The starting design was a 120-residue nanobody modelled against MLP-like protein 423 from Cryptomeria japonica, with all three CDR loops resting on a site formed mainly by β-strands.

Target sequence: MAHTVSWEAELNVPANQIWKAFENCADIFPKLMPNHFKSIDVLEGDGISPGSVRLIKYGEGFQLATYKLEKIESLDEAKMTATHTVLNGQIMNKYKTYKLTLKVSPGATSATCIVKWIIEYEPAHEGEVAHPENAKETAVHTFKVLEEYLLSNPLPVA

Starting design: EVQLVESGGGLVQPGGSLTLSCAASGSLDSFLSMAWYRQAPGKKRELVAEIFFEYKKRYMDSVKGRFTISRDNAKNSVYLQMNSLRAEDTAVYYCAAQDRDTGSDDPSHWGQGTLVTVSS

Modelled complex:
Amino acid sequence: MAHTVSWEAELNVPANQIWKAFENCADIFPKLMPNHFKSIDVLEGDGISPGSVRLIKYGEGFQLATYKLEKIESLDEAKMTATHTVLNGQIMNKYKTYKLTLKVSPGATSATCIVKWIIEYEPAHEGEVAHPENAKETAVHTFKVLEEYLLSNPLPVA
Amino acid sequence: EVQLVESGGGLVQPGGSLTLSCAASGSLDSFLSMAWYRQAPGKKRELVAEIFFEYKKRYMDSVKGRFTISRDNAKNSVYLQMNSLRAEDTAVYYCAAQDRDTGSDDPSHWGQGTLVTVSS
Repeated sequence: MAHTVSWEAELNVPANQIWKAFENCADIFPKLMPNHFKSIDVLEGDGISPGSVRLIKYGEGFQLATYKLEKIESLDEAKMTATHTVLNGQIMNKYKTYKLTLKVSPGATSATCIVKWIIEYEPAHEGEVAHPENAKETAVHTFKVLEEYLLSNPLPVA
Repeated sequence: EVQLVESGGGLVQPGGSLTLSCAASGSLDSFLSMAWYRQAPGKKRELVAEIFFEYKKRYMDSVKGRFTISRDNAKNSVYLQMNSLRAEDTAVYYCAAQDRDTGSDDPSHWGQGTLVTVSS
């Protein structure tokens, strides 16, 4: 019994800038948001290609979990779209399956982008309502921190 | 309540090999990582090898290429294959586990240790 929710946000940075930050999240997120992301360790693969496994250890400012283990299922560079599943973590107390797709596209101008994140999930217990409502607030906070950083610190794009 | 039991220690000549085993009383899926530590007389306990889930392994520099950590989920066991042993590898070896839900980087559970002596 699978469910889907999604959200969008417009950011005042070019699409390729935010996409590059996501591709380098293991290095960038803990540096920019140490209270949220204590560390992101690549346990298998290169950290971004399908089959890669990442261990996220959450910081003291994040009260919902202490860790998450995730596996990259797909990456489409041309469409700036990536999908991962959660293999382990406190979140899996509420979910039998949990898959996140992140898509970046150009916004109203070349200086803006739209970030869409889609969660496909199955509740751990049949008939239980387990909407991933914290996923919206958490993601929006992360995107706003990245936006602020990238406006002053553009990443190299080849 | 989690119990870790080491075995396989003993006396071995320099250049020899030993395999240490650590049996856990429950599923290894309860742990974020499992590790081997060692403590020589008069020295601090130090990390030797660590395995995160069934994926990434890390080693202290002096054992890289000589020691291999592995795990067997079906037997709830972690192993340390020790090759090309040197006198400085003499120590009590401890199995340790880090619970997945503590937020701490320190091990939550320790075994009682097994003695490895490398001597001519």

Residues are numbered sequentially along each chain, not by an antibody scheme. All structures and changes in binding were computed, and none was confirmed experimentally.

In CDR1, binder Leu32 lay against target Leu55 and Tyr67. In CDR2, Phe52, Tyr55 and Lys56 gathered around target Leu43, while Phe53 covered target Tyr67, Leu69 and Asn88. In CDR3, Arg100 hydrogen-bonded to target Thr66, Tyr67 and Asn88, and Asp105 formed salt bridges with target Lys38 and Lys57.

Step 1 evaluated Y55V+R100A+D101G, which was predicted to bind far more weakly than the starting design. Binder Tyr55 had touched target Leu43, Glu44 and Val53, Arg100 had supplied hydrogen bonds, and Asp101 had only grazed the surface. The variant could not be placed reliably, and no single substitution could be blamed.

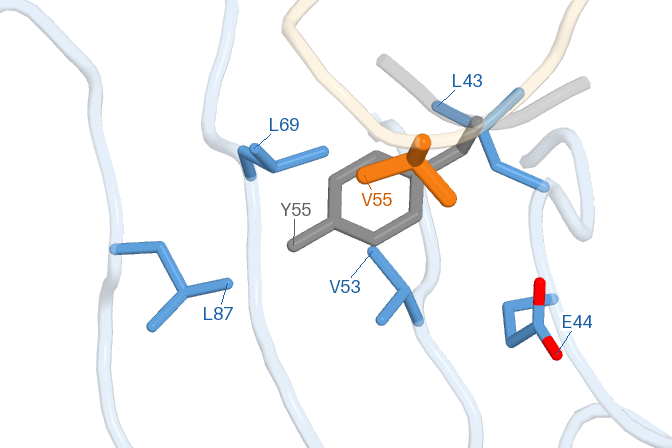
Y55V near target Leu43, Glu44 and Val53, with the old side chain gray, the new one orange and target residues blue. Dashes in these pictures mark polar contacts in a single prediction; the text counts only contacts that most of the models share.

In step 2, the predicted outcome for D105E was a large loss against the running best, still the starting design. No dependable binding mode remained. Glutamate keeps the charge but is one methylene longer, suggesting that pairing with target Lys38 and Lys57 depended on the reach of aspartate.

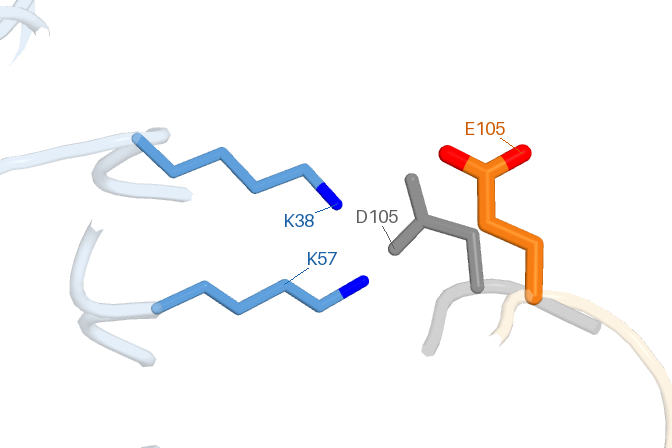
D105E with target Lys38 and Lys57.

According to the prediction, F52I in step 3 made the binder far better at holding the target, and it was carried forward. Isoleucine kept the contact with target Leu43. Binder Leu32 now reached target Lys57, Phe53 reached target Leu55, and the Gly103 backbone hydrogen-bonded to target Lys38, although Tyr55 left target Glu44. The smaller side chain may have let the loops settle more closely.

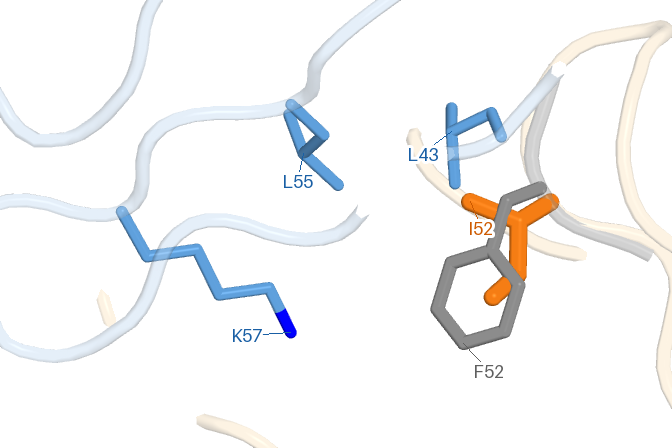
F52I with target Leu43, Leu55 and Lys57.

Step 4 evaluated Y55A, which was computed to bind far more weakly than the running best. Tyrosine had rested on target Leu43 and Val53, and with alanine the binder's placement became uncertain. A methyl group was probably too small to cover this hydrophobic patch.

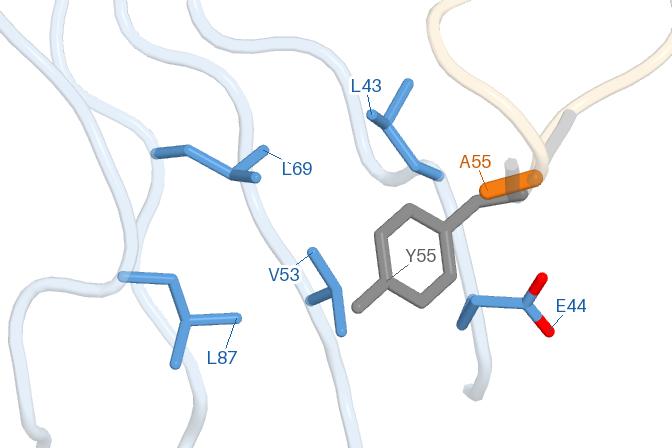
Y55A with target Leu43, Glu44 and Val53.

For R100A in step 5, the modelled outcome was a wash, and arginine was retained. Alanine still touched target Tyr67 but gave up the hydrogen bond to target Asn88, while binder Phe53 slipped off target Leu55. The long, charged side chain therefore seemed dispensable.

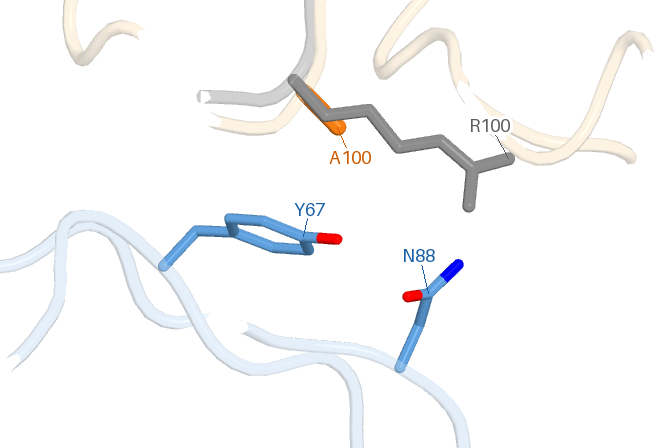
R100A with target Tyr67 and Asn88.

In step 6, K56W was predicted to make the binder far worse at holding the target. Tryptophan kept lysine's contact with target Leu43, added target Val53 and Leu69, and hydrogen-bonded to target Glu44. However, binder Leu32, Phe53 and Tyr55 each lost packing. The ring may have displaced its neighbours, or the missing charge may have mattered.

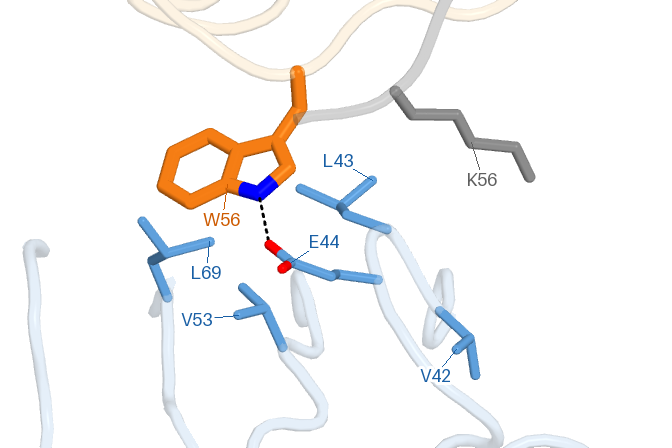
K56W with target Leu43, Glu44, Val53 and Leu69.

Step 7 evaluated L32F+I52D+K56L, and predicted binding was far weaker than for the running best. Binder Leu32 had lain on target Leu55 and Lys57, and Ile52 and Lys56 on target Leu43, but the variant had no trustworthy placement. A carboxylate against leucine was a plausible cost, though the three effects could not be separated.

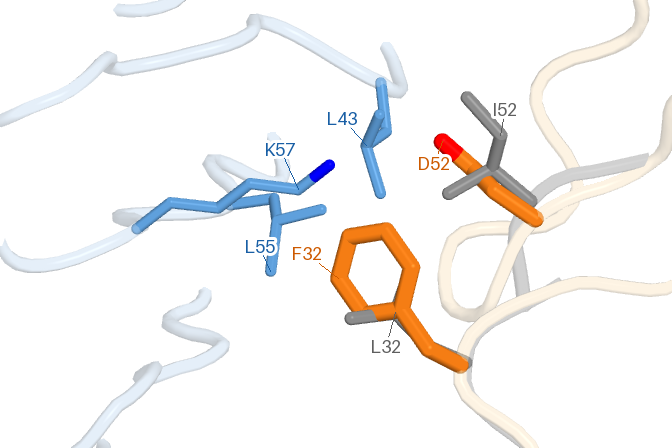
L32F and I52D laid onto the earlier design's pose, with target Leu43, Leu55 and Lys57.

The computed outcome for Y55L in step 8 was about even with the running best, so tyrosine stayed. Leucine covered target Leu43 and Val53 as tyrosine had. Together with the alanine result, this suggested that the position needed hydrophobic bulk more than a ring or hydroxyl.

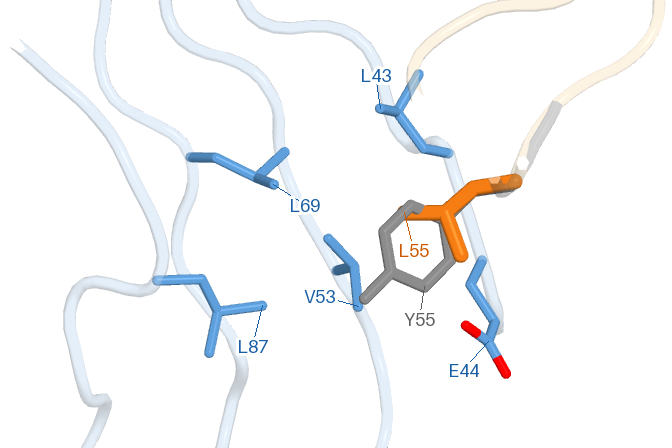
Y55L with target Leu43, Glu44 and Val53.

According to the prediction, K56M in step 9 left the binder far worse at holding the target. Methionine preserved the contact with target Leu43, and binder Tyr55 regained target Glu44, so the contacts did not explain the loss. Since tryptophan had also fared badly, lysine's positive charge may have been useful beside the target strand carrying Asp41 and Glu44.

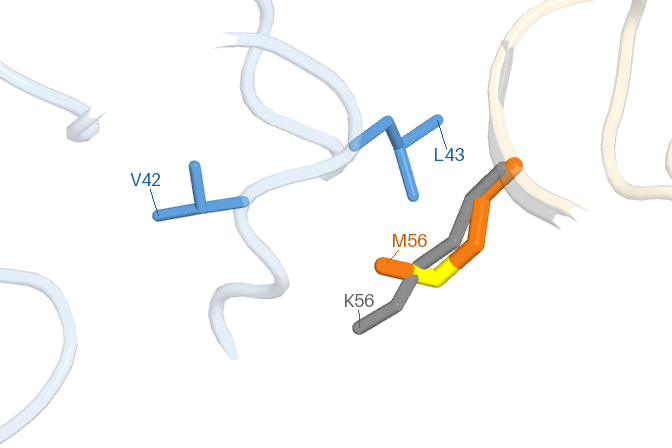
K56M with target Val42 and Leu43.

Step 10 evaluated R100S+T102Y+G103Y, which was expected to bind more weakly than the running best. Binder Ser100 stayed on target Tyr67 without the hydrogen bond to target Asn88, and position 102 still only brushed target Thr66. Tyr103 leaned on target Lys38 and Lys57 but lacked glycine's backbone hydrogen bond to Lys38, and binder Phe53 lost target Leu55. The decline could not be assigned to one substitution.

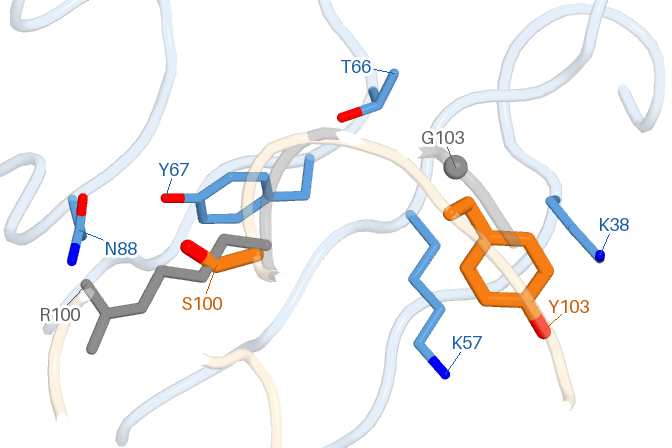
G103Y and R100S with target Lys38, Lys57, Tyr67 and Asn88.

For F53V in step 11, the predicted outcome was a large loss. Phenylalanine had spanned target Leu55, Tyr67 and Leu69, whereas the valine variant had no well-defined position on the target. A short, branched side chain probably could not bridge that patch.

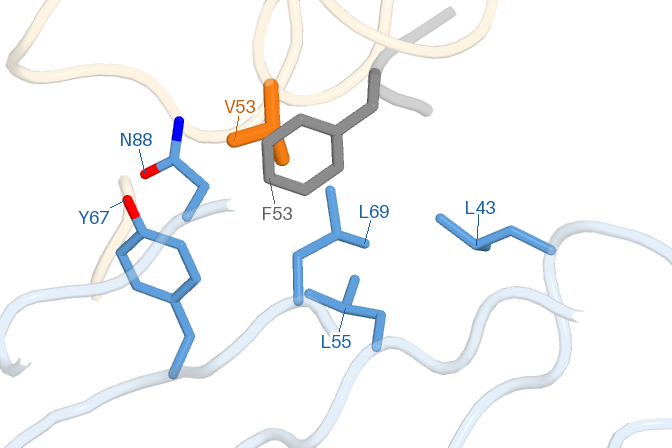
F53V with target Leu55, Tyr67 and Leu69.

In step 12, R100W made the modelled binder far worse at holding the target. Arginine had lain along target Tyr67 and hydrogen-bonded to target Asn88, and with tryptophan no reliable complex emerged. Because alanine had been tolerated, the rigid bulk of the indole was a likelier cause than the lost charge.

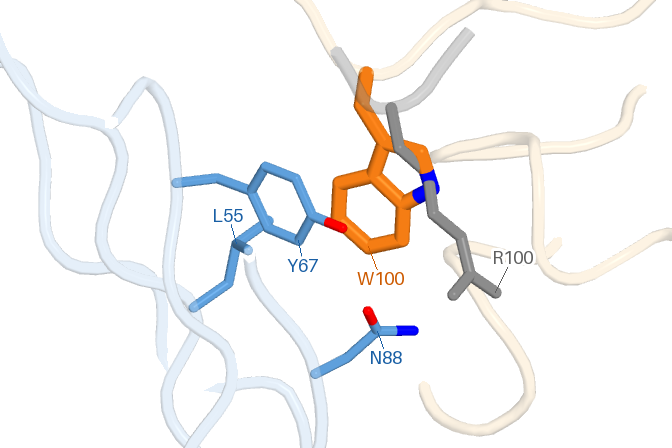
R100W with target Leu55, Tyr67 and Asn88.

Step 13 evaluated G103Y alone, which was predicted to bind more strongly and joined F52I in the running best. Binder Tyr103 kept the backbone hydrogen bond to target Lys38 and nestled against target Tyr58, Gly59, Glu60, Ala65 and Thr66. It also hydrogen-bonded to the backbone of target Phe62 and Ala65. A ring bearing a hydroxyl appeared well suited to this target loop. In step 10 the same tyrosine had sat differently, perhaps because of the accompanying substitutions.

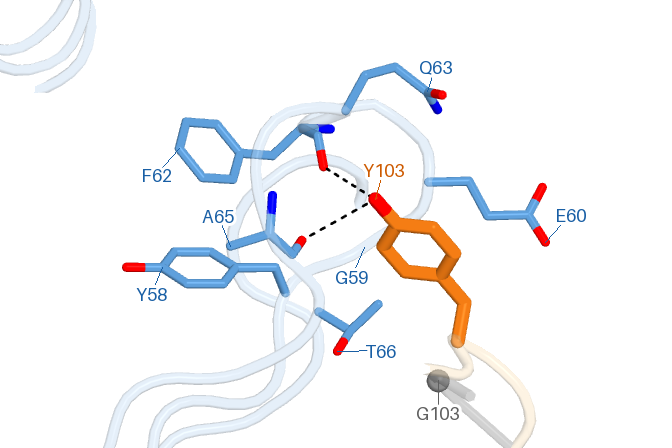
G103Y with target Tyr58, Gly59, Glu60, Phe62, Ala65 and Thr66.

The computed outcome for F53M+Y55R+Y103V in step 14 was a large loss against the new running best. Binder Met53 touched target Leu69 and Asn88 but no longer target Leu55 or Tyr67. Arg55 left target Leu43 and Val53 for target Leu69 and a salt bridge with Glu44. Val103 kept only the backbone hydrogen bond to target Lys38. Any of these packing losses could have contributed.

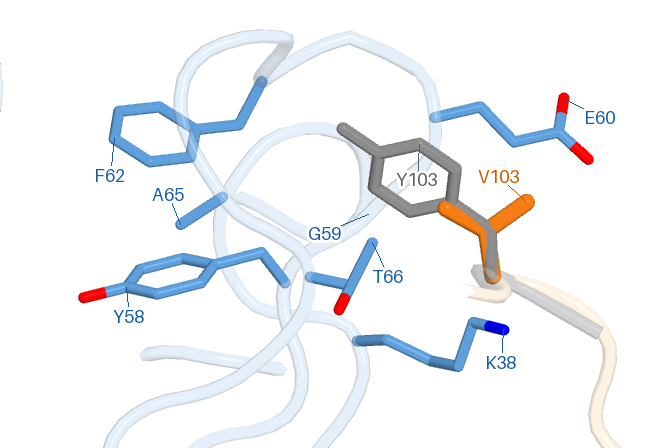
Y103V with target Lys38, Tyr58, Phe62 and Ala65.

According to the prediction, L32I+Y55I+R100K in step 15 made the binder better at holding the target, and all three were carried forward. Binder Ile32 kept target Lys57 and Tyr67 but released target Leu55. Ile55 kept target Leu43 and exchanged target Glu44 and Val53 for Leu69, while Lys100 reproduced arginine's contacts. Elsewhere, binder Phe53 reached target Asn88, Gln98 hydrogen-bonded to target Lys57, and Asp105 pressed against target Lys38. The gain may have reflected a better overall fit, with no substitution isolated as its source.

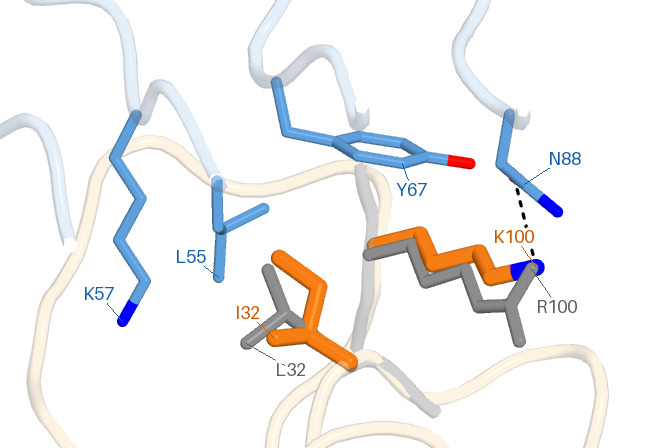
R100K and L32I with target Leu55, Lys57, Tyr67 and Asn88.

Step 16 evaluated I52V+F53Y+R58K, which was predicted to bind more weakly than the running best. Binder Val52 stayed on target Leu43. Lys58, whose predecessor had scarcely reached target Asp41, formed a salt bridge with it, as did binder Lys56. However, Tyr53 kept only target Leu69 among phenylalanine's partners, Ile55 lost that leucine, and Lys100 lost its hydrogen bond to target Asn88. The new salt bridges apparently did not offset these losses.

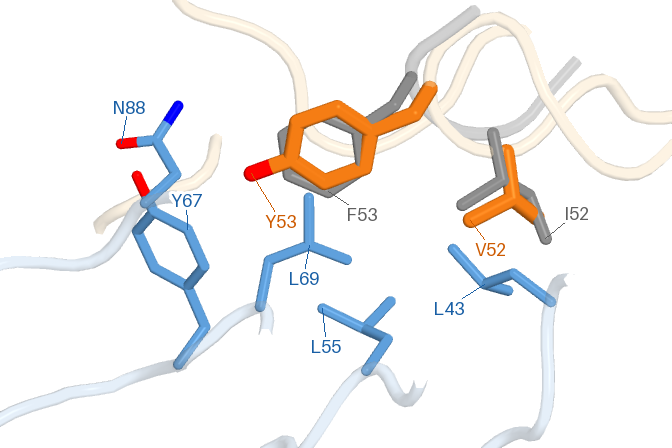
F53Y and I52V with target Leu43, Leu55, Tyr67, Leu69 and Asn88.

The best design overall came from step 15. It carried L32I+F52I+Y55I+R100K+G103Y and was predicted to bind far more strongly than the start.

Final design: EVQLVESGGGLVQPGGSLTLSCAASGSLDSFISMAWYRQAPGKKRELVAEIIFEIKKRYMDSVKGRFTISRDNAKNSVYLQMNSLRAEDTAVYYCAAQDKDTYSDDPSHWGQGTLVTVSS

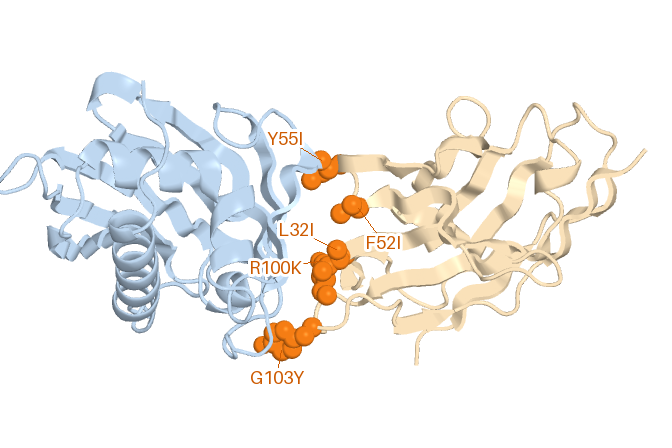
The final complex, with the target pale blue, the binder pale orange and side chains that differ from the start as orange spheres.

Overall, the predictions favored well-fitted hydrophobic side chains in CDR2. These were isoleucine at binder position 52 against target Leu43, phenylalanine at 53 across target Leu55, Tyr67 and Leu69, and a sizeable side chain at 55, where tyrosine, leucine and, in combination, isoleucine all served. Lysine was preferred at 56, and leucine or isoleucine at 32 covered target Lys57 and Tyr67. In CDR3, they favored tyrosine at 103 against the target loop from Gly59 to Thr66, and aspartate at 105 beside target Lys38. Binder position 100 accepted arginine, alanine or, in combination, lysine.

The predictions disfavored shrinking binder position 53 to valine or 55 to alanine, replacing Lys56 with a hydrophobic residue, lengthening Asp105, and placing phenylalanine at 52 or tryptophan at 100. They also disfavored variants that gained salt bridges while giving up hydrophobic packing on the target's strands.